# Reading a nanobody interface on redox-active disulfide protein 2

Our target is redox-active disulfide protein 2, a bacterial protein, of which we may be seeing a single domain. The surface our nanobody covers is a mixed one: greasy strand residues in the middle, acidic side chains around them, and a helix lined with small alanines along one side. Every binding effect I describe today is a computed prediction, and the structures are modelled too; nothing here was measured.

Target sequence: MLIEVFGPGCAKCETLLRNAKAAVEQSGGDHAVVKISDYAAMAARGILSTPALAIDGQLKFQGKVASPTEILDLIKA

Starting nanobody: QVQLQESGGGLVQAGGSLRLSCAVSGILVRLYAIYWYRQAPGKQRELVAIIMSSGSTFYADSAKGRFTISRDNTKNTVYLQMDNLKPEDTAVYYCNALRGTASYWGQGTQVTVSS

Backbone model:
Amino acid sequence: MLIEVFGPGCAKCETLLRNAKAAVEQSGGDHAVVKISDYAAMAARGILSTPALAIDGQLKFQGKVASPTEILDLIKA
Amino acid sequence: QVQLQESGGGLVQAGGSLRLSCAVSGILVRLYAIYWYRQAPGKQRELVAIIMSSGSTFYADSAKGRFTISRDNTKNTVYLQMDNLKPEDTAVYYCNALRGTASYWGQGTQVTVSS
């Protein structure tokens, strides 16, 4: 499973990245977490508000910082 | 200087196959996540496939079962094998190389699928 965290390096973006890594660790599976800060890539993904998170290439939310628990729930869904 | 150059596009009948290449210079593809995107006229660019530096691959729903991303580290090239092509696959296809804050794009190759 691939988790993508989008954002230009703001404090909220770093928090979401930490929360995503924590959720992946708690899931016990073999997952990858990638941070994407390229504005052209964010535009190509339809992202209008950062931070944002995608799972397996599908955007799950934008414009908020989800908790590790919320992200873990999205991984399991 | 980093360059990504897509090739292998063209005109093909529905049901046919094409293999796209993303030839890379200036970086080692094995160290990057490599993305394929496509953009049809009048639409937003959309994700097609990903190959991670580890070799793991991921596909958009529209590509699953028909497209295969692969990498040849000795040629520093990433491929997108496209089978059972449909008119809706008509688009310009772009490769993107990503590592940390570094992001590089190719210029695109046109794929046209006739009905």
């Amino acid at each position: 499973m691939l988790i993508e965290v989008f954002g230009p390096g703001c404090a909220k973006c770093e928090t979401l990245l930490r929360n995503a890594k924590a959720a992946v660790e708690q899931s016990g599976g073999d997952h990858a977490v990638v941070k994407i800060s390229d504005y052209a890539a964010m535009a190509a993904r339809g992202i209008l508000s950062t931070p944002a998170l995608a799972i397996d290439g599908q955007l799950k939310f934008q414009g908020k910082v989800a908790s590790p628990t919320e992200i873990l729930d999205l991984i399991k869904a | 200087q980093v360059q990504l150059q897509e090739s292998g596009g063209g005109l093909v009948q529905a049901g046919g196959s094409l293999r796209l290449s993303c030839a890379v210079s200036g970086i080692l593809v094995r160290l990057y996540a490599i993305y394929w995107y496509r953009q049809a006229p009048g639409k937003q660019r959309e994700l097609v496939a990903i190959i991670m530096s580890s070799g793991s691959t991921f596909y958009a729903d529209s590509a699953k079962g028909r497209f295969t991303i692969s990498r040849d580290n000795t040629k520093n090239t990433v491929y997108l094998q496209m089978d059972n092509l449909k008119p809706e696959d008509t688009a310009v296809y772009y490769c993107n190389a990503l590592r940390g804050t570094a992001s590089y794009w190719g210029q695109g190759t046109q794929v046209t699928v006739s009905s």

Residues are counted straight along each chain, not by an antibody numbering scheme.

On the target, strand residues M1, L2, V34 and I36 supply the grease, E4, D38 and D56 the acid, and A40, A41 and A44 the helix face. On the binder, I50, M52 and F58 in CDR2 cover L2, with M52 also reaching V34 and F58 reaching M1. In CDR1, Y35 hydrogen-bonds to E4. In CDR3, L98 sits on I36 and S103 hydrogen-bonds to D38, as does framework W105, which also lies on A40 and A41. Framework Y37 and the binder's own R45 lean on A44. This is our first working design.

## 1. S103A

According to the structural model, S103A strongly decreases binding to the target. In the working design, S103 hydrogen-bonds to target D38 and packs against it. With alanine, the model finds no placement it trusts, so there are no new contacts to read. The likely reason is that alanine has no hydroxyl to offer the acid. We keep S103.

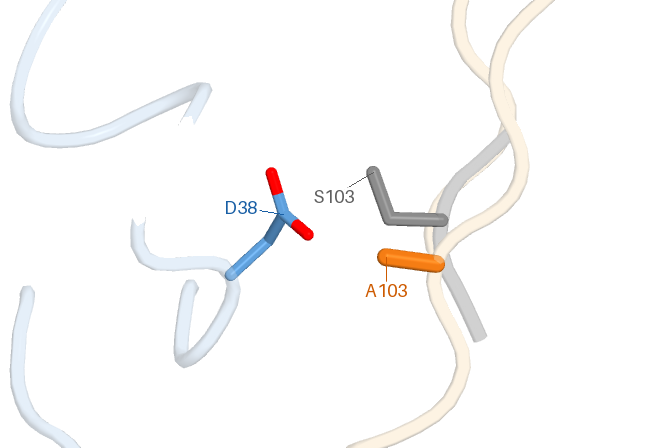
Close-up of S103A beside target D38, with the old side chain gray, the new one orange and the target's residue blue. Throughout, dashed lines are the polar contacts of just the one model drawn; the text counts only contacts that most of the models share.

## 2. I50Y, F58L and L98F

Should I50Y, F58L and L98F be adopted together, the target is predicted to be held much more weakly. Before the edits, I50 and F58 cover L2, F58 also touches M1, and L98 rests on I36. Afterwards the placement is too uncertain to interpret. All three positions touch grease and all three new residues are greasy, so polarity doesn't explain the loss, and we can't say which edit matters. The working design stands.

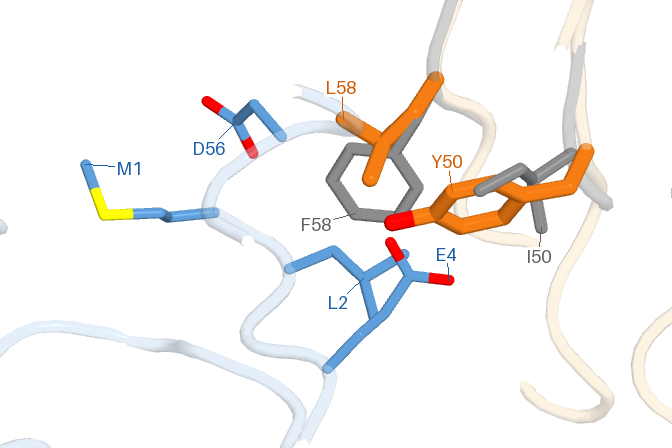
F58L and I50Y, laid onto the earlier design's pose, near target M1, L2, E4 and D56.

## 3. Y35W

Predicted binding to the target under Y35W is badly impaired. This edit is alone, so the loss belongs to it. Y35 hydrogen-bonds to E4 and packs on it; for W35, the model offers no dependable arrangement. Tryptophan is aromatic too, but it is bulkier and lacks tyrosine's hydroxyl, which probably costs the pairing with E4. Tyrosine stays.

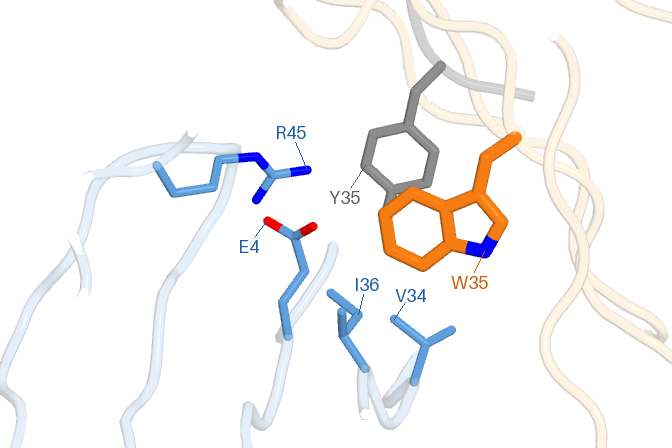
Close-up of Y35W, with target E4, V34, I36 and R45.

## 4. L28I, M52N and S56R

The L28I, M52N and S56R variant — a keeper; it is predicted to bind the target better. L28 has no steady contact, and neither does I28. M52 gives up its packing on L2 and V34, and N52 only grazes M1 and L2. S56 touched nothing steadily; R56 now brushes M1. Elsewhere, L98 adds V34, while W105 gains packing on D38 and loses it on A41. These modest contacts don't account for the gain, and the three edits can't be separated. All three go into the working design.

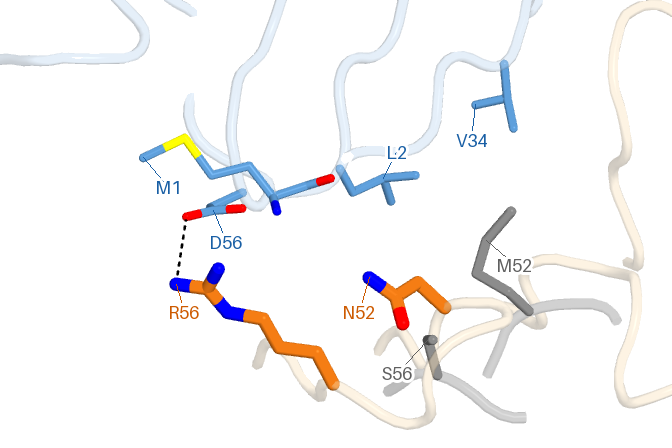
Close-up of M52N and S56R, with target M1, L2, V34 and D56.

## 5. I50T, F58Y and L98I

In silico, the affinity of the I50T, F58Y and L98I variant declines relative to the working design. I50 packs on L2, F58 now on L2 and D56, and L98 on V34 and I36. The variant has no reliable pose to set against that. Threonine and tyrosine both bring a polar hydroxyl towards greasy L2, which may hurt, but the edits came as a group. None is carried forward.

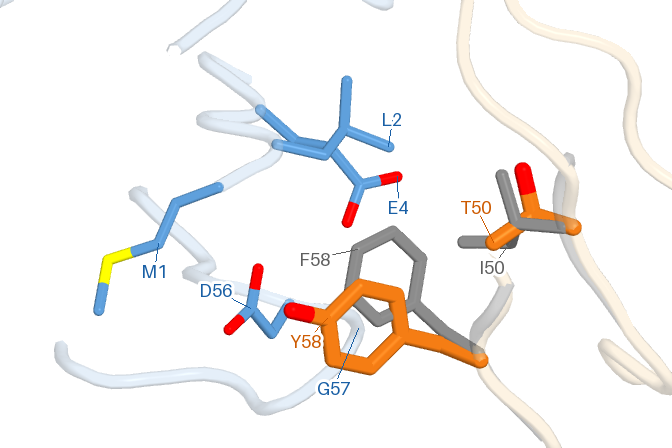
F58Y and I50T, laid onto the earlier design's pose, near target M1, L2, E4, D56 and G57.

## 6. Y35F, I50P and F58L

It is Y35F, I50P and F58L that are being evaluated, and the resulting binder is, by prediction, a much looser binder of the target than the working design. Y35 holds E4, I50 covers L2, and F58 spans L2 and D56; the model can't settle where their replacements go. Phenylalanine keeps tyrosine's ring but drops the hydroxyl, so losing the E4 hydrogen bond is a plausible part of the cost. We go back to the working design.

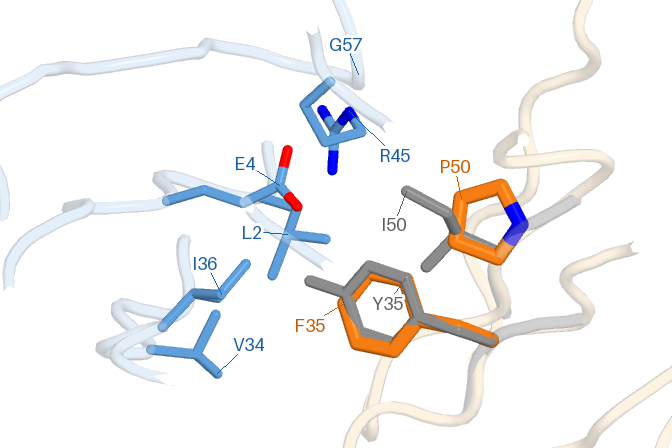
Y35F and I50P, laid onto the earlier design's pose, near target L2, E4, V34, I36, R45 and G57.

## 7. S53D, S54E and G100A

According to the structural model, S53D, S54E and G100A together sharply decrease binding to the target. The two CDR2 serines are only glancing neighbours of the target, S53 near A32 and S54 near D30. G100, in CDR3, shares a backbone-to-backbone hydrogen bond with K35. No trustworthy pose shows what becomes of any of this, and the old contacts don't single out a culprit. All three edits are dropped.

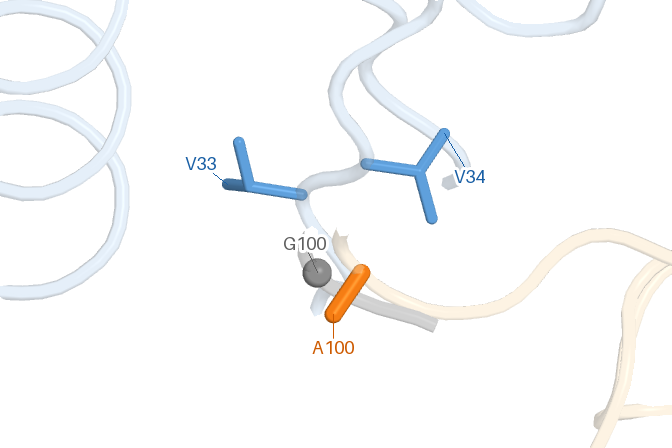
Close-up of G100A, with target V33 and V34.

## 8. F58K

Should F58K be adopted, the target is expected to be held far more weakly. Here again one edit carries the whole effect. F58 packs on L2 and D56. You might hope that lysine would pair with acidic D56, yet the model gives no firm pose. Presumably a charged chain is a poor substitute for grease beside L2. F58 remains.

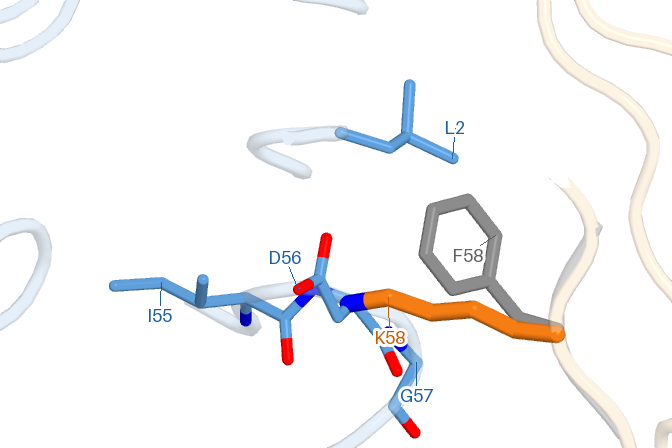
F58K, laid onto the earlier design's pose, near target L2, I55, D56 and G57.

## 9. Y35F, R56N and F58L

Predicted binding to the target under Y35F, R56N and F58L is severely impaired. Y35 bonds to E4, R56 skims M1, and F58 lies on L2 and D56. What replaces those contacts is unclear, as the modelled placement isn't convincing. F35 again lacks the hydroxyl that can serve E4, a likely contributor, though the other two edits may share the blame. The working design is unchanged.

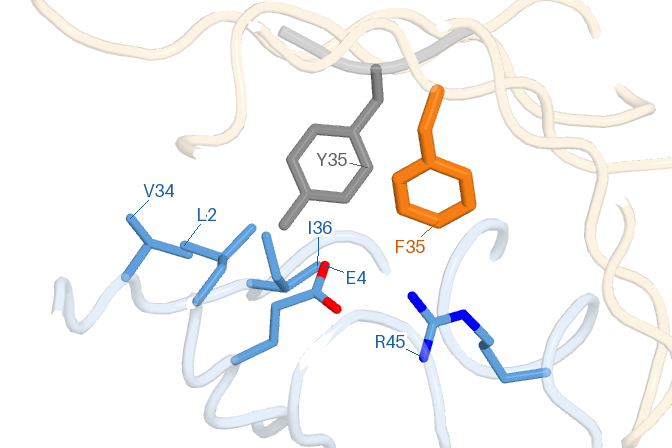
Close-up of Y35F, with target L2, E4, V34, I36 and R45.

## 10. R56S, F58Y and T101V

The R56S, F58Y and T101V variant — a drop; it is predicted to bind the target much worse. R56 has its light touch on M1, F58 its packing on L2 and D56, and T101, in CDR3, packs on K35. The model commits to no new arrangement. Tyrosine's added hydroxyl may sit poorly against L2, but nothing here isolates it. We retain R56, F58 and T101.

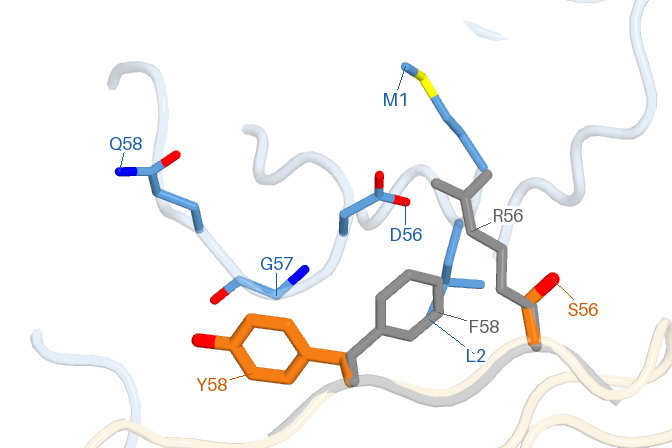
F58Y and R56S, laid onto the earlier design's pose, near target M1, L2, D56, G57 and Q58.

## 11. Y35H, S54E and R56G

In silico, the affinity of the Y35H, S54E and R56G variant declines steeply relative to the working design. Y35 pairs with E4, S54 lightly meets D30, and R56 lightly meets M1. Their successors can't be placed with any assurance. Histidine is polar and aromatic, but it is smaller than tyrosine and has no hydroxyl, which may be why E4 is poorly served. The set is left behind.

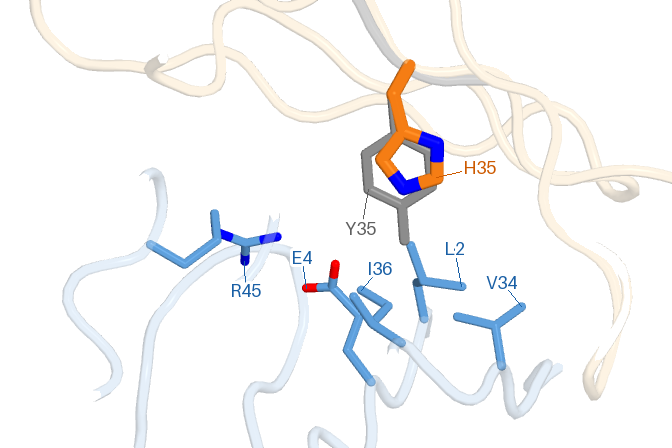
Y35H, laid onto the earlier design's pose, near target L2, E4, V34, I36 and R45.

## 12. A33L, I50W and R56Y

It is A33L, I50W and R56Y that are being evaluated, and the resulting binder is predicted to be about as tight a binder of the target as the working design. It sits differently, though. A33 grazed L2 and V34; L33 packs on the target's R45. I50 leaves L2, and W50 lands on A41, A44 and R45. R56 merely brushed M1, whereas Y56 hydrogen-bonds to D38 and to the backbone of A41, and packs on A40, A41 and A44. Large aromatics seem to suit the alanine helix, but they only replace what was given up. With no gain, the edits aren't adopted.

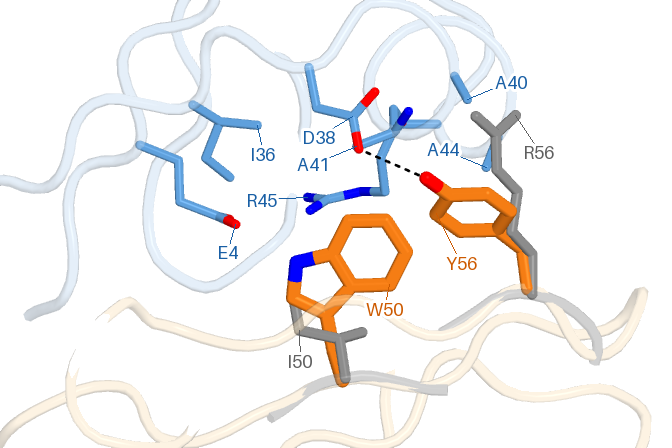
I50W and R56Y, with the old binder laid onto the new pose, near target E4, I36, D38, A40, A41, A44 and R45.

## 13. Y35R, S54R and F58Y

According to the structural model, Y35R, S54R and F58Y greatly decrease binding to the target. Y35 holds E4, S54 sits near D30, and F58 covers L2 and D56. On paper, arginines should like those acids, but the model reaches no secure pose. Charge alone apparently doesn't replace what tyrosine does at 35, although the three edits remain entangled. The working design holds its place.

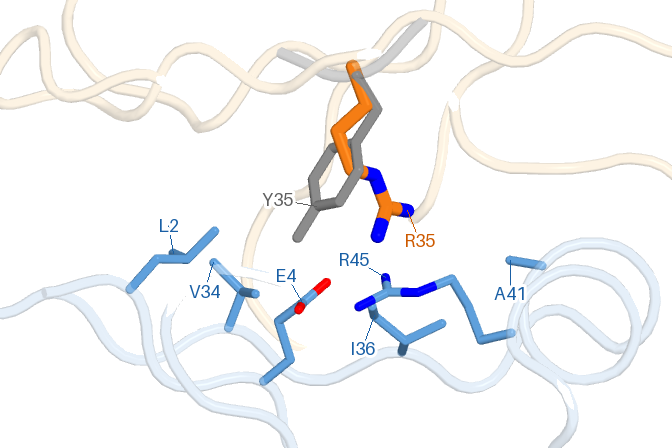
Y35R, laid onto the earlier design's pose, near target L2, E4, V34, I36, A41 and R45.

## 14. S54D, F58L and T101S

Should S54D, F58L and T101S be adopted, the target is predicted to be held much more tightly. Yet the contacts look thinner. S54 touched D30, while D54 grazes M1. F58 packed on L2 and D56, while L58 keeps only D56. T101 packed on K35, while S101 just brushes K35 and L17. The contacts don't explain so large a gain, and no single edit can claim it. All three join the working design.

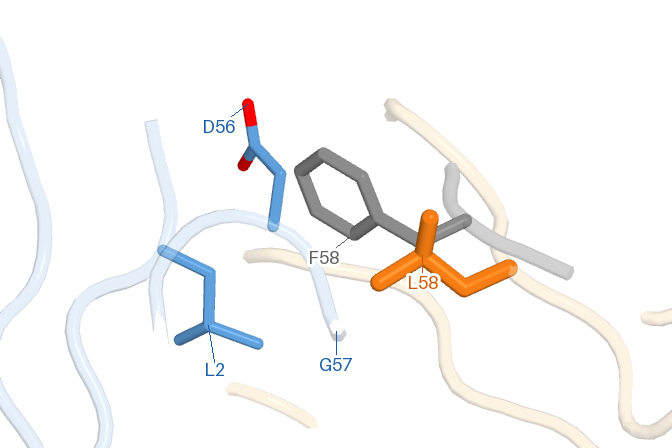
Close-up of F58L, with target L2, D56 and G57.

## 15. S101R

Predicted binding to the target under S101R is heavily impaired, and this lone edit is responsible. S101 makes light contact with L17 and K35; R101 has no pose worth reading. A positive arginine next to positive K35 probably meets repulsion. Serine stays at 101.

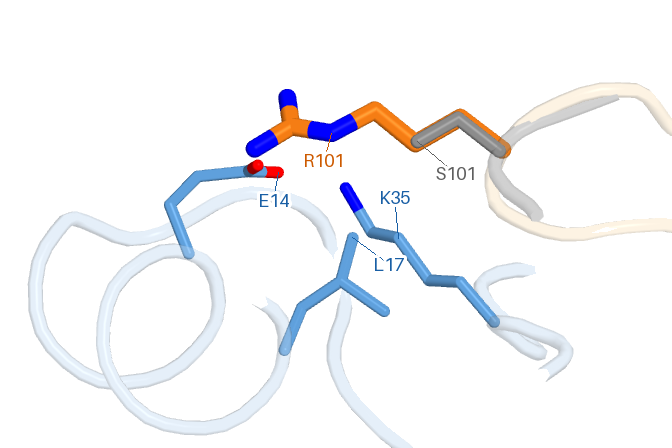
S101R, laid onto the earlier design's pose, near target E14, L17 and K35.

## 16. L98V

The L98V variant — a keeper; it is predicted to bind the target better, and the gain is this edit's own. L98 packs on V34 and I36, and the smaller V98 keeps I36 alone. Meanwhile R56 gains a hydrogen bond to the backbone of M1. Perhaps the slimmer side chain lets the binder settle slightly differently. V98 enters the working design.

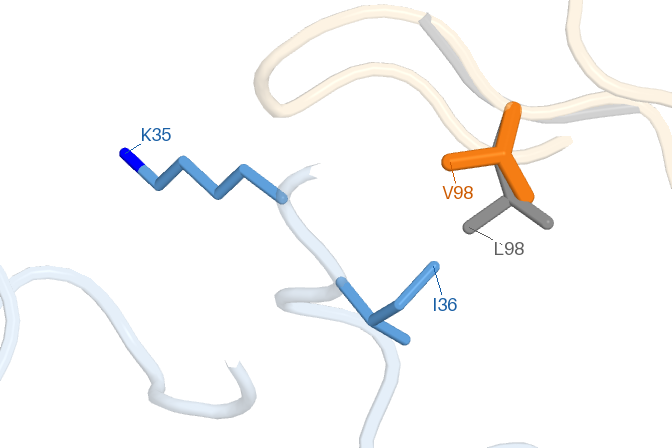
L98V, with the old binder laid onto the new pose, near target K35 and I36.

## 17. N52G, L58I and S103L

In silico, the affinity of the N52G, L58I and S103L variant falls far below that of the working design. N52 packs on L2, L58 on L2 and D56, and S103 hydrogen-bonds to D38. The edited version has no pose we can rely on. Leucine, like alanine before it, can't offer D38 a hydroxyl, a probable part of the loss. The edits are not kept.

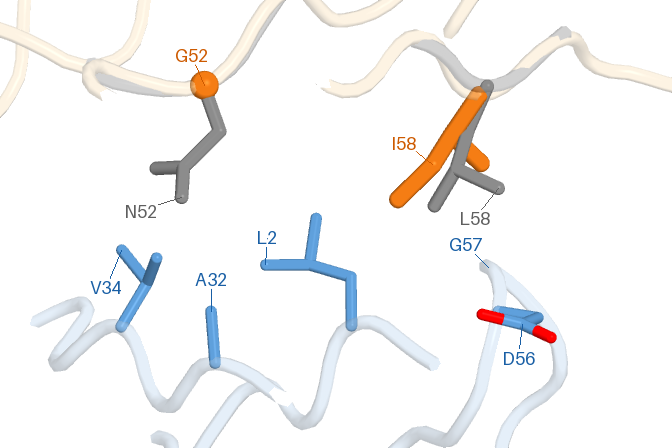
L58I and N52G, laid onto the earlier design's pose, near target L2, A32, V34, D56 and G57.

## The design we end with

The best design overall is the one that took up L98V. Relative to the start it carries L28I, M52N, S54D, S56R, F58L, L98V and T101S, and it is predicted to bind far better.

Final nanobody: QVQLQESGGGLVQAGGSLRLSCAVSGIIVRLYAIYWYRQAPGKQRELVAIINSDGRTLYADSAKGRFTISRDNTKNTVYLQMDNLKPEDTAVYYCNAVRGSASYWGQGTQVTVSS

In its model, R56 now forms a salt bridge with D30 and hydrogen-bonds to the backbones of M1 and D30.

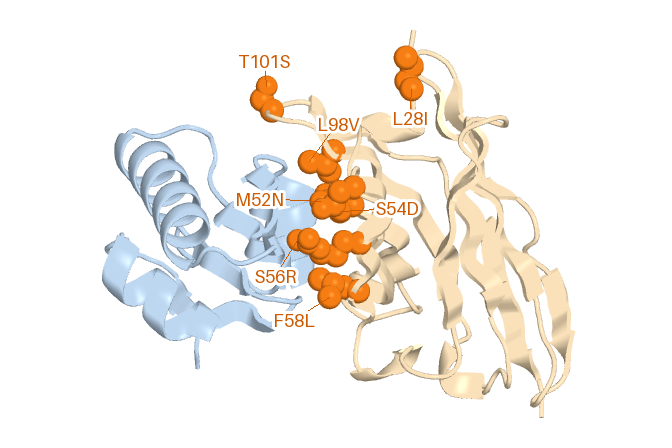
The whole final complex, target pale blue and binder pale orange, with the side chains that differ from the start as orange spheres.

## What this target wants from a binder

The predictions favor a hydroxyl at two positions. Keep tyrosine at 35 for E4: tryptophan failed alone, and phenylalanine, histidine and arginine failed in company. Keep serine at 103 for D38: alanine failed alone, leucine in company.

Around L2 and I36 they favor modest, greasy side chains. Isoleucine at 50 was never bettered, and tryptophan there only drew level, in a different pose. At 98, valine beat leucine on its own. At 58, lysine is the clear thing to avoid; leucine sits in the final design, but it also appeared in losing sets, so its own worth is unsettled.

At the edges, arginine at 56 suits the acidic D30, though it arrived with other edits. Aspartate at 54 also came in a group, and its benefit is unproven. Near K35, avoid arginine at 101; the small serine is the safer choice. Framework Y37, R45 and W105 line the helix side and were never varied, so their contacts are worth preserving, but their importance is untested even in the model.